# Reshaping a minibinder against phosphopantetheine adenylyltransferase

The starting design is a 73-residue minibinder that lays its first strand alongside a strand of the target, with its first helix packed nearby. The target is phosphopantetheine adenylyltransferase from Euryarchaeota.

Target sequence: MKIMVGGTFDPLHDGHRLLIRRAFDLATPEGTVIIGLTSDSFANRKSHPIHSYADRYRDLVSFIKSLEPETTWEIEELHDQYGSTLDADFDALVVSEETFPVGKNINQKRRERGKPCVEIHMIRCVLAEDGRWISSTRIWRGEIDTHGRLIQQQPQKEGSSDDMRRDVG

Starting binder: MDQEEIFEIAAKYLRGFIVEVYYDPKGDEYNVKIYEEGGKHVVTLKVTPDIDPKELEKLLKEAKKEKKILRKQ

Computed backbone of the complex, before any changes:
């Protein structure tokens, strides 16, 4: 089976690791995994700094090699949210609950182009210790690490500005 | 029910597990795949699109009991 999964992967966190692991499992034993990695220009949409494509590529490759995959794999640079998914022959796309709408749009656009639809494997977003999703923004803010563990913070001098629960710890 | 609705019910019932849902057109059915957080496969449930929410909840409850999913977490 030929399986696709894409993202910015910056920083690479357990939500990303789950999606990639599932893609390799679906492709095993004789398939191929295509990992789409967003270009710097497409990834630079704001709110927080994004590491360069080369740095993100290196970290992604390091993780994939640690899985010791049985299948072939490659990384494709993405210049938009679809990459090659509208025209390529492949069997399944792995998405999170957050990115499932992109997968539905892919199949709609494939039908419009006379391409067969692909399987969309929707996987639960990974939760941090506080029961909220792991996100790159929360990691950049210093709220959680890449495994979703809460980072201990000193109380804010202006009182609690967040409506966070205290029961995590 | 559609894929999102099936996913939401399964994910709610199976907190602490990895839930993966996809449609298989060959069998005209959804596959609800359940894994432990470490990646160990627990069970795959096959449900038709015409299942109603209460039937899906009953199926998930029975699967938890039979596969001892509750004892794993």
């Amino acid at each position: 089976m030929k399986i696709m999964v894409g993202g910015t992967f910056d920083p690479l966190h357990d939500g990303h690791r789950l999606l990639i692991r599932r893609a390799f499992d679906l492709a095993t034993p004789e398939g191929t995994v295509i990992i789409g990695l967003t270009s710097d220009s497409f990834a630079n949409r704001k709110s927080h700094p994004i590491h360069s494509y080369a740095d993100r590529y290196r970290d992604l490759v390091s993780f994939i090699k640690s899985l010791e995959p049985e299948t072939t794999w490659e990384i494709e640079e993405l210049h938009d949210q679809y990459g090659s998914t509208l025209d390529a022959d492949f069997d399944a796309l792995v998405v999170s609950e957050e990115t499932f709408p992109v997968g539905k749009n892919i199949n709609q656009k494939r039908r419009e182009r006379g391409k067969p639809c692909v399987e969309i494997h929707m996987i639960r977003c990974v939760l941090a210790e506080d029961g909220r999703w792991i996100s790159s923004t929360r990691i950049w803010r210093g709220e959680i690490d890449t495994h979703g563990r809460l980072i201990q913070q000193q109380p804010q001098k202006e009182g609690s500005s967040d409506d966070m629960r205290r029961d995590v710890g | 029910m559609d894929q999102e609705e099936i996913f939401e019910i399964a994910a709610k019932y199976l907190r602490g597990f990895i839930v993966e849902v996809y449609y298989d057109p060959k069998g005209d059915e959804y596959n609800v795949k359940i894994y432990e957080e470490g990646g160990k496969h627990v069970v795959t449930l096959k449900v038709t699109p015409d299942i109603d929410p209460k039937e899906l909840e009953k199926l998930l409850k029975e699967a938890k009991k039979e596969k001892k999913i509750l004892r794993k977490q």

All structures here are models, and every verdict on binding is a prediction, not a measurement.

The binder's Val19 and Val21 form backbone hydrogen bonds with the target's Arg124 and Met122. On the binder's helix, Gln3 and Glu4 rest against the target's Phe100, and Glu4 makes a salt bridge to its Lys104. Each trial makes one replacement in the binder and is compared with the baseline, the best design so far.

## 1. Isoleucine 18 to tryptophan

Ile18, on the binder's first strand, packs against the target's Leu18. Tryptophan comes out behind in the prediction. It touches the same leucine and finds no new partner, so its large ring may simply be harder to accommodate.

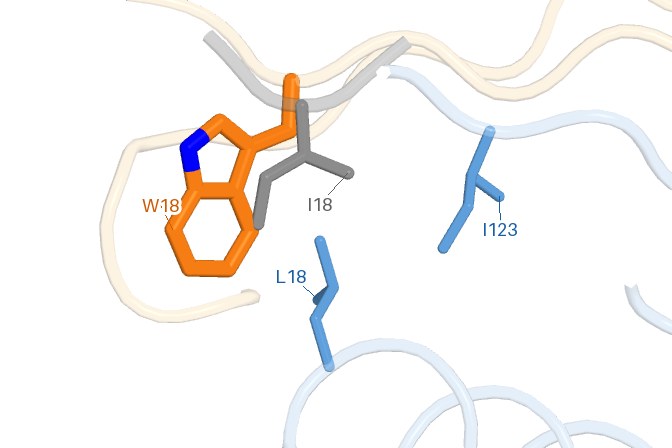
Isoleucine 18 to tryptophan near target Leu18 and Ile123, with the old side chain gray, the new one orange and target residues blue. Throughout, dashed lines are the polar contacts of just the one model drawn; the text counts only contacts that most of the models share.

## 2. Glutamate 20 to threonine

On the same strand, Glu20 forms a salt bridge with the target's Arg22, hydrogen-bonds to His121 and lies against Ile123. The replacement brings a large predicted loss, and the binder has no reliable placement. Short, neutral threonine probably cannot stand in for glutamate's reach and charge.

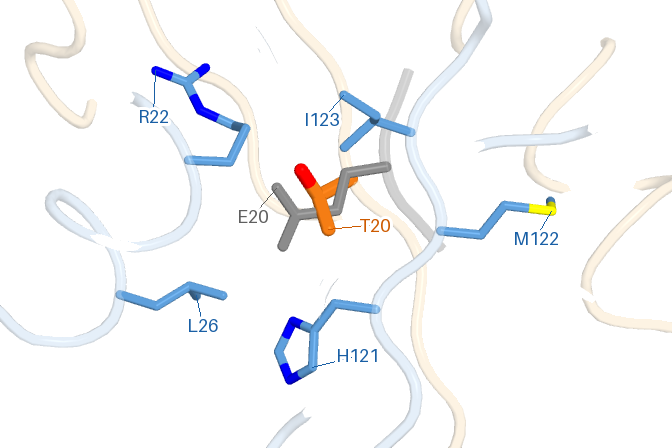
Glutamate 20 to threonine, with target Arg22, His121 and Ile123.

## 3. Phenylalanine 7 to methionine

Phe7 extends from the first helix to the target's Glu97, Met122, Ile123 and Arg124. Methionine gives a large predicted gain and enters the baseline. It keeps those neighbors, while binder Gln3 now packs against Met122 and Ala11 against Arg124. A flexible, nonpolar chain likely lets the helix settle better than a rigid ring does.

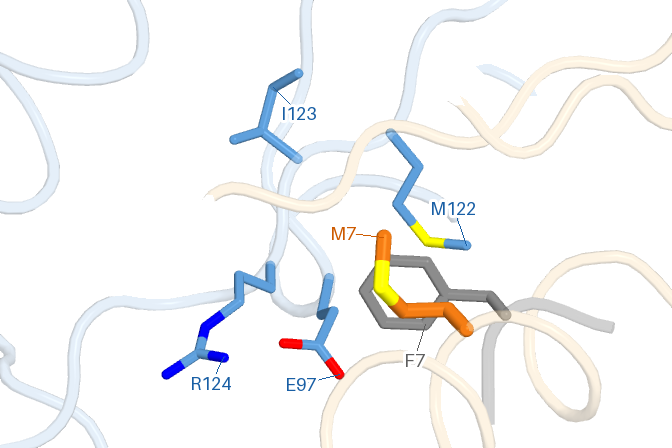
Phenylalanine 7 to methionine among target Glu97, Met122, Ile123 and Arg124.

## 4. Glutamine 3 to isoleucine

Gln3 touches the target's Phe100 and Met122 and hydrogen-bonds to the backbone of Ile120. With isoleucine, the design falls far behind in the prediction.

The packing survives, but a hydrocarbon side chain cannot make the hydrogen bond, the likely cause of the loss. Binder Met7 also leaves the target's Glu97, and a new contact between binder Arg15 and target Leu127 does not compensate.

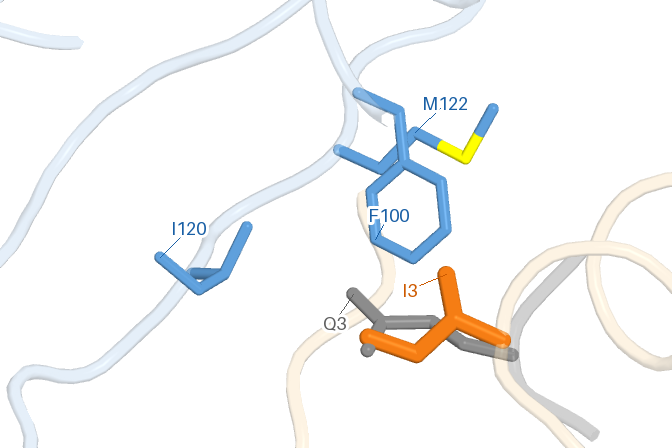
Glutamine 3 to isoleucine beside target Phe100, Ile120 and Met122.

## 5. Methionine 7 to lysine

Met7 sits against the target's Glu97 and the stretch from Met122 to Arg124. The predicted loss with lysine is large, and the model cannot place the binder with confidence. Lysine is flexible too, but it probably forces a charge into a partly nonpolar site beside Arg124.

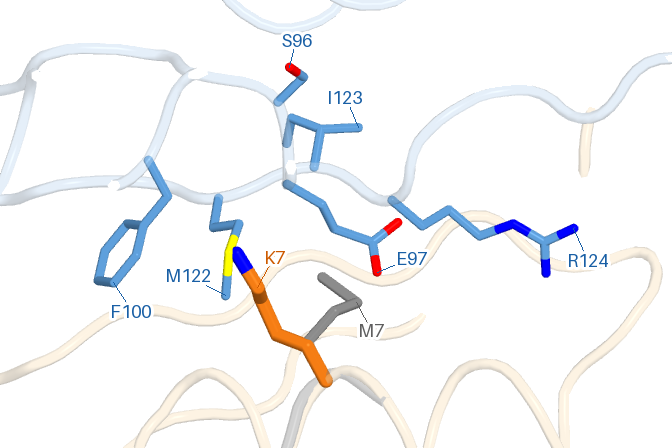
Methionine 7 to lysine, overlaid on the earlier design's pose near target Glu97, Met122 and Arg124.

## 6. Alanine 11 to lysine

Further along the helix, Ala11 touches the target's Arg124. Lysine comes out about level in the prediction, so alanine stays. The variant adds a salt bridge to target Glu97 and a backbone hydrogen bond to Arg124. Their benefit may be offset by the cost of holding a long, charged chain still.

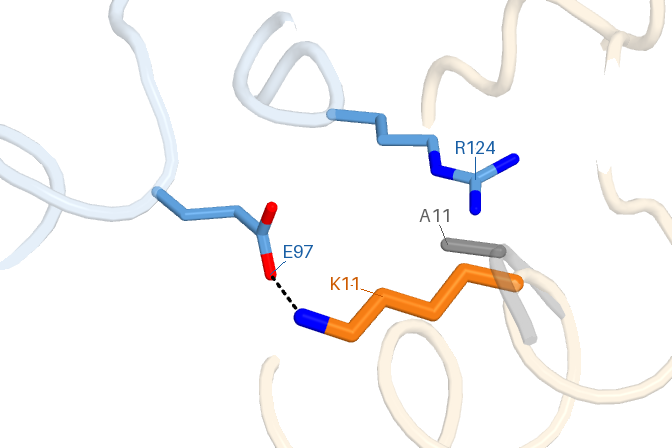
Alanine 11 to lysine, with target Glu97 and Arg124.

## 7. Phenylalanine 17 to glutamine

Phe17 lies in the loop before the first strand and has no lasting contact with the target. The result is a predicted loss. Glutamine has no such contact either, so the interface offers no explanation. The ring might support the binder's own fold.

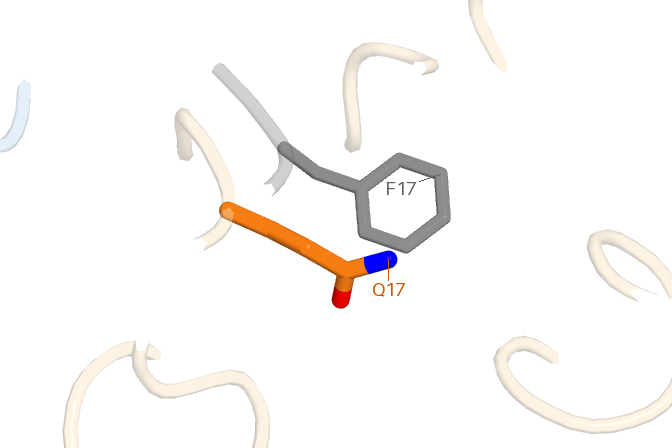
Phenylalanine 17 to glutamine, with no target residue near enough to draw.

## 8. Methionine 7 to histidine

Met7 tucks against the target's strand around Met122 and Ile123, also touching Glu97 and Arg124. Histidine comes out far behind in the prediction.

It keeps these neighbors and hydrogen-bonds to Arg124's backbone. However, binder Val19 loses its own backbone bond to Arg124, and Gln3 loses touch with Met122. The stiff, polar ring seems to disturb the fit around it.

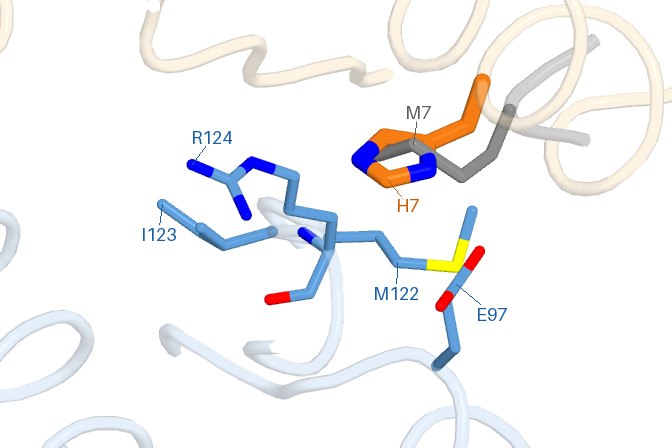
Methionine 7 to histidine among target Glu97, Met122, Ile123 and Arg124.

## 9. Isoleucine 18 to valine

This replacement shortens the binder side chain that meets the target's Leu18. The prediction barely moves, and isoleucine remains. Valine still reaches the leucine, suggesting that a modest branched side chain suffices where tryptophan is too much.

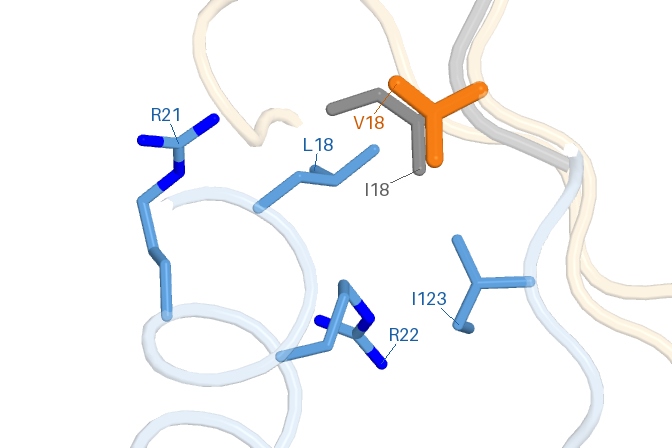
Isoleucine 18 to valine near target Leu18 and Ile123.

## 10. Lysine 33 to valine

Lys33, on the second strand, holds its positive charge near the target's Arg22. Valine brings no clear predicted gain or loss and is not kept. It removes the like-charge pairing without making a stable contact. Any repulsion is probably mild, since lysine can bend away.

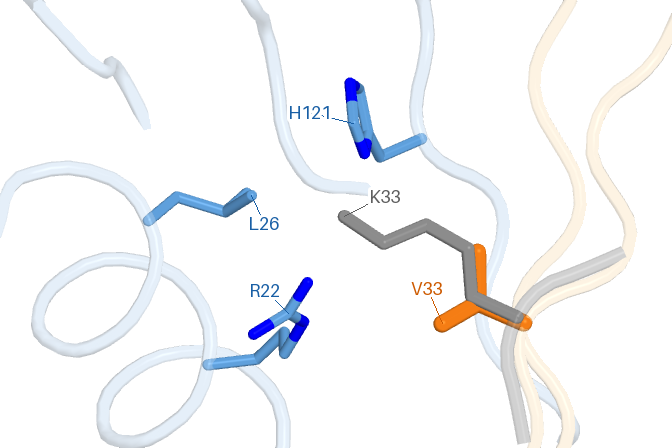
Lysine 33 to valine, with target Arg22, Leu26 and His121.

## 11. Glutamine 3 to phenylalanine

Gln3 combines packing against the target's Phe100 and Met122 with its bond to the Ile120 backbone. A large predicted loss follows, with no dependable binding position. Like isoleucine, phenylalanine lacks the amide for that bond, and its bulk may add to the problem.

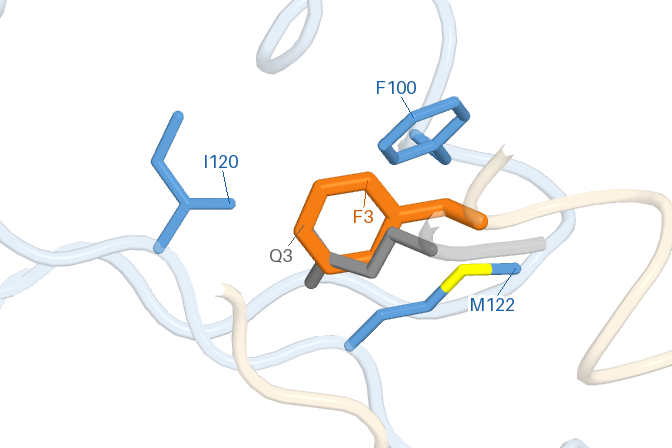
Glutamine 3 to phenylalanine beside target Phe100, Ile120 and Met122.

## 12. Glutamate 20 to proline

Glu20 links the target's Arg22 and His121 from the middle of the paired strand. Proline puts the design far behind in the prediction and leaves its placement uncertain. Like threonine, it removes the carboxylate, and its constrained backbone probably distorts the strand as well.

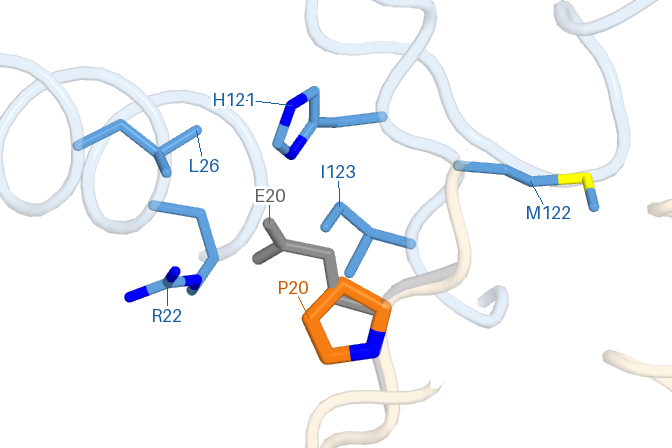
Glutamate 20 to proline, overlaid on the earlier design's pose near target Arg22, His121 and Ile123.

## 13. Glycine 39 to leucine

Gly39, on the third strand, has no persistent target contact. Leucine comes out ahead in the prediction and joins Met7 in the baseline.

It packs against Leu18, Arg21 and Arg22 on a target helix, and binder Glu20 now packs against Arg22 too. Arginine has a hydrocarbon stem beneath its charged tip, so leucine likely gains by covering nonpolar surface that glycine leaves open.

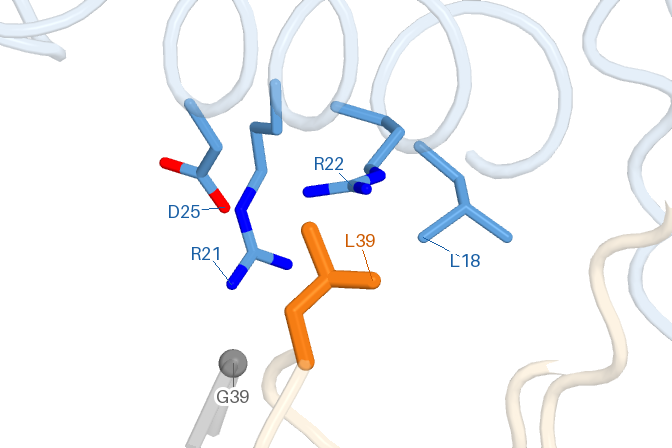
Glycine 39 to leucine, with target Leu18, Arg21, Arg22 and Asp25.

## 14. Methionine 7 to tyrosine

Met7 still occupies the site lined by the target's Glu97, Met122, Ile123 and Arg124. Tyrosine produces a large predicted loss.

It hydrogen-bonds to Glu97 and the Arg124 backbone, and binder Ile18 picks up target Ile123. Yet Gln3 no longer packs against Met122, just as with phenylalanine or histidine here. Rings appear to hold the helix in a poorer position, even when they add hydrogen bonds.

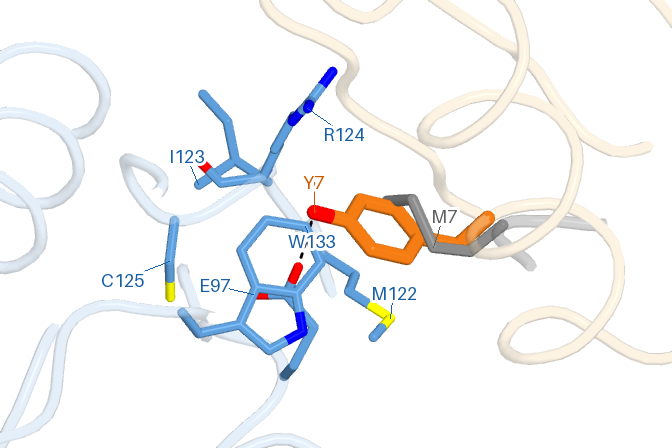
Methionine 7 to tyrosine, with target Glu97, Met122, Arg124 and Trp133.

## 15. Tyrosine 35 to methionine

Tyr35, on the second strand, hydrogen-bonds to the target's Arg22. The prediction is essentially unchanged, so the baseline keeps tyrosine. Methionine packs against the arginine instead, apparently an even trade.

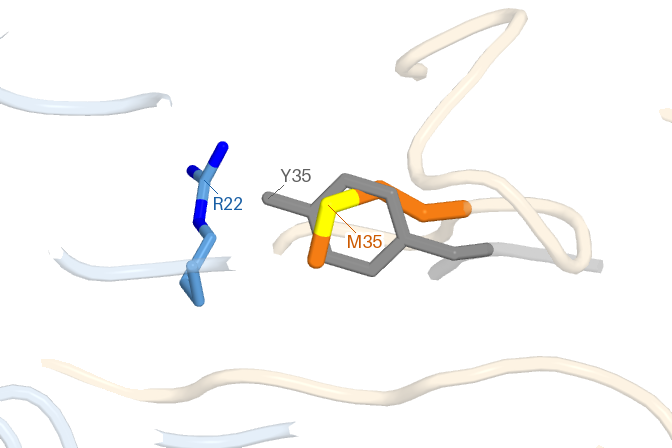
Tyrosine 35 to methionine beside target Arg22.

## 16. Valine 19 to isoleucine

Val19 pairs through its backbone with the target's Arg124. Isoleucine finishes roughly even in the prediction and is not carried forward. The hydrogen bond persists, probably because both of these branched residues suit a strand.

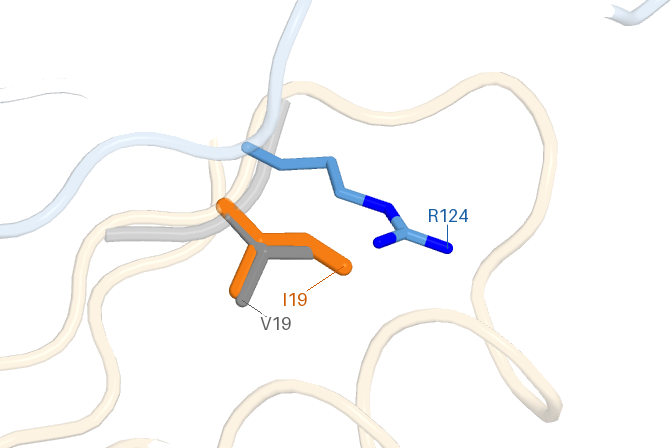
Valine 19 to isoleucine beside target Arg124.

## 17. Alanine 11 to glycine

Ala11 rests against the target's Arg124. This replacement makes little predicted difference, and alanine stays. Glycine gives up the packing but hydrogen-bonds to Arg124 through its backbone. Together with lysine, it suggests that the side chain here matters little.

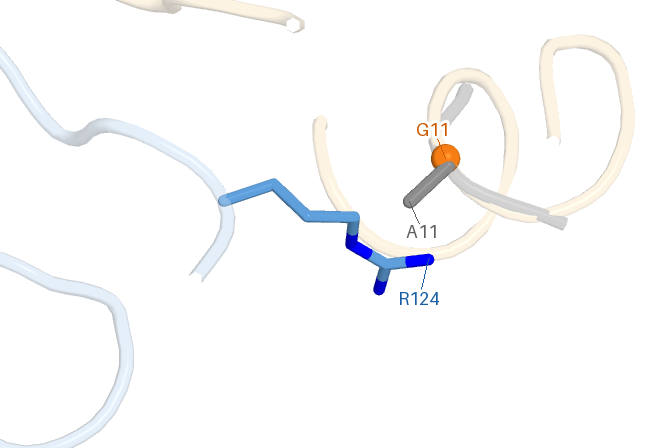
Alanine 11 to glycine beside target Arg124.

## 18. Tyrosine 22 to aspartate

The binder's Tyr22, on the first strand, covers the target's Glu119 and His121. Aspartate lands far behind in the prediction. It touches only His121, and likely suffers both from losing the ring's broad surface and from bringing negative charge near Glu119.

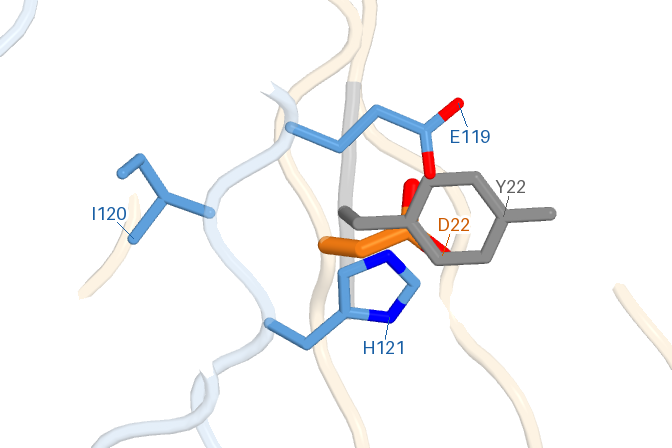
Tyrosine 22 to aspartate, with target Glu119, Ile120 and His121.

## The resulting design

The best design carries phenylalanine 7 to methionine and glycine 39 to leucine. It comes out far ahead of the start in the prediction, with a confidently modeled interface.

Final binder: MDQEEIMEIAAKYLRGFIVEVYYDPKGDEYNVKIYEEGLKHVVTLKVTPDIDPKELEKLLKEAKKEKKILRKQ

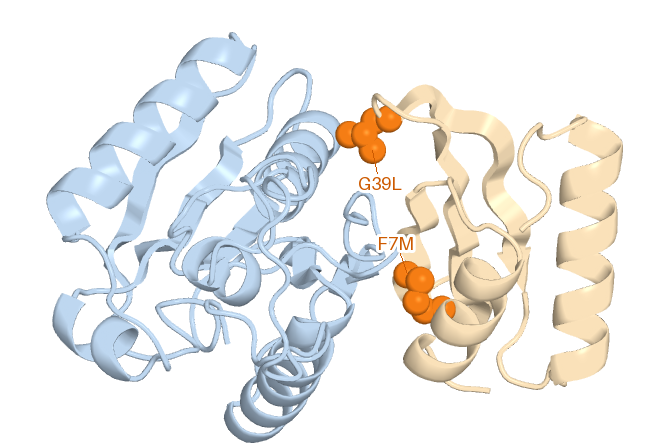
The final complex, with the target pale blue, the binder pale orange and the changed side chains as orange spheres.

## What this target wants

The predictions favor a binder strand paired with the target's Met122 and Arg124 through the backbones of positions 19 and 21. Along that strand, they favor glutamate at 20 to engage the target's Arg22 and His121, tyrosine at 22 to cover Glu119 and His121, and a modest branched residue at 18.

On the binder's helix, they favor glutamine at 3, which bonds to the target's backbone, and flexible, uncharged methionine at 7. Leucine at 39 extends the packing to the target's helix. Binder positions 11, 19, 33 and 35 tolerate the alternatives tried, without a predicted gain.

The predictions argue against rings or lysine at binder position 7, nonpolar replacements at 3, tryptophan at 18, threonine or proline at 20, and aspartate at 22. They also favor keeping Phe17, although it stays off the target. Above all, they reward a snug nonpolar fit that leaves the key polar contacts intact.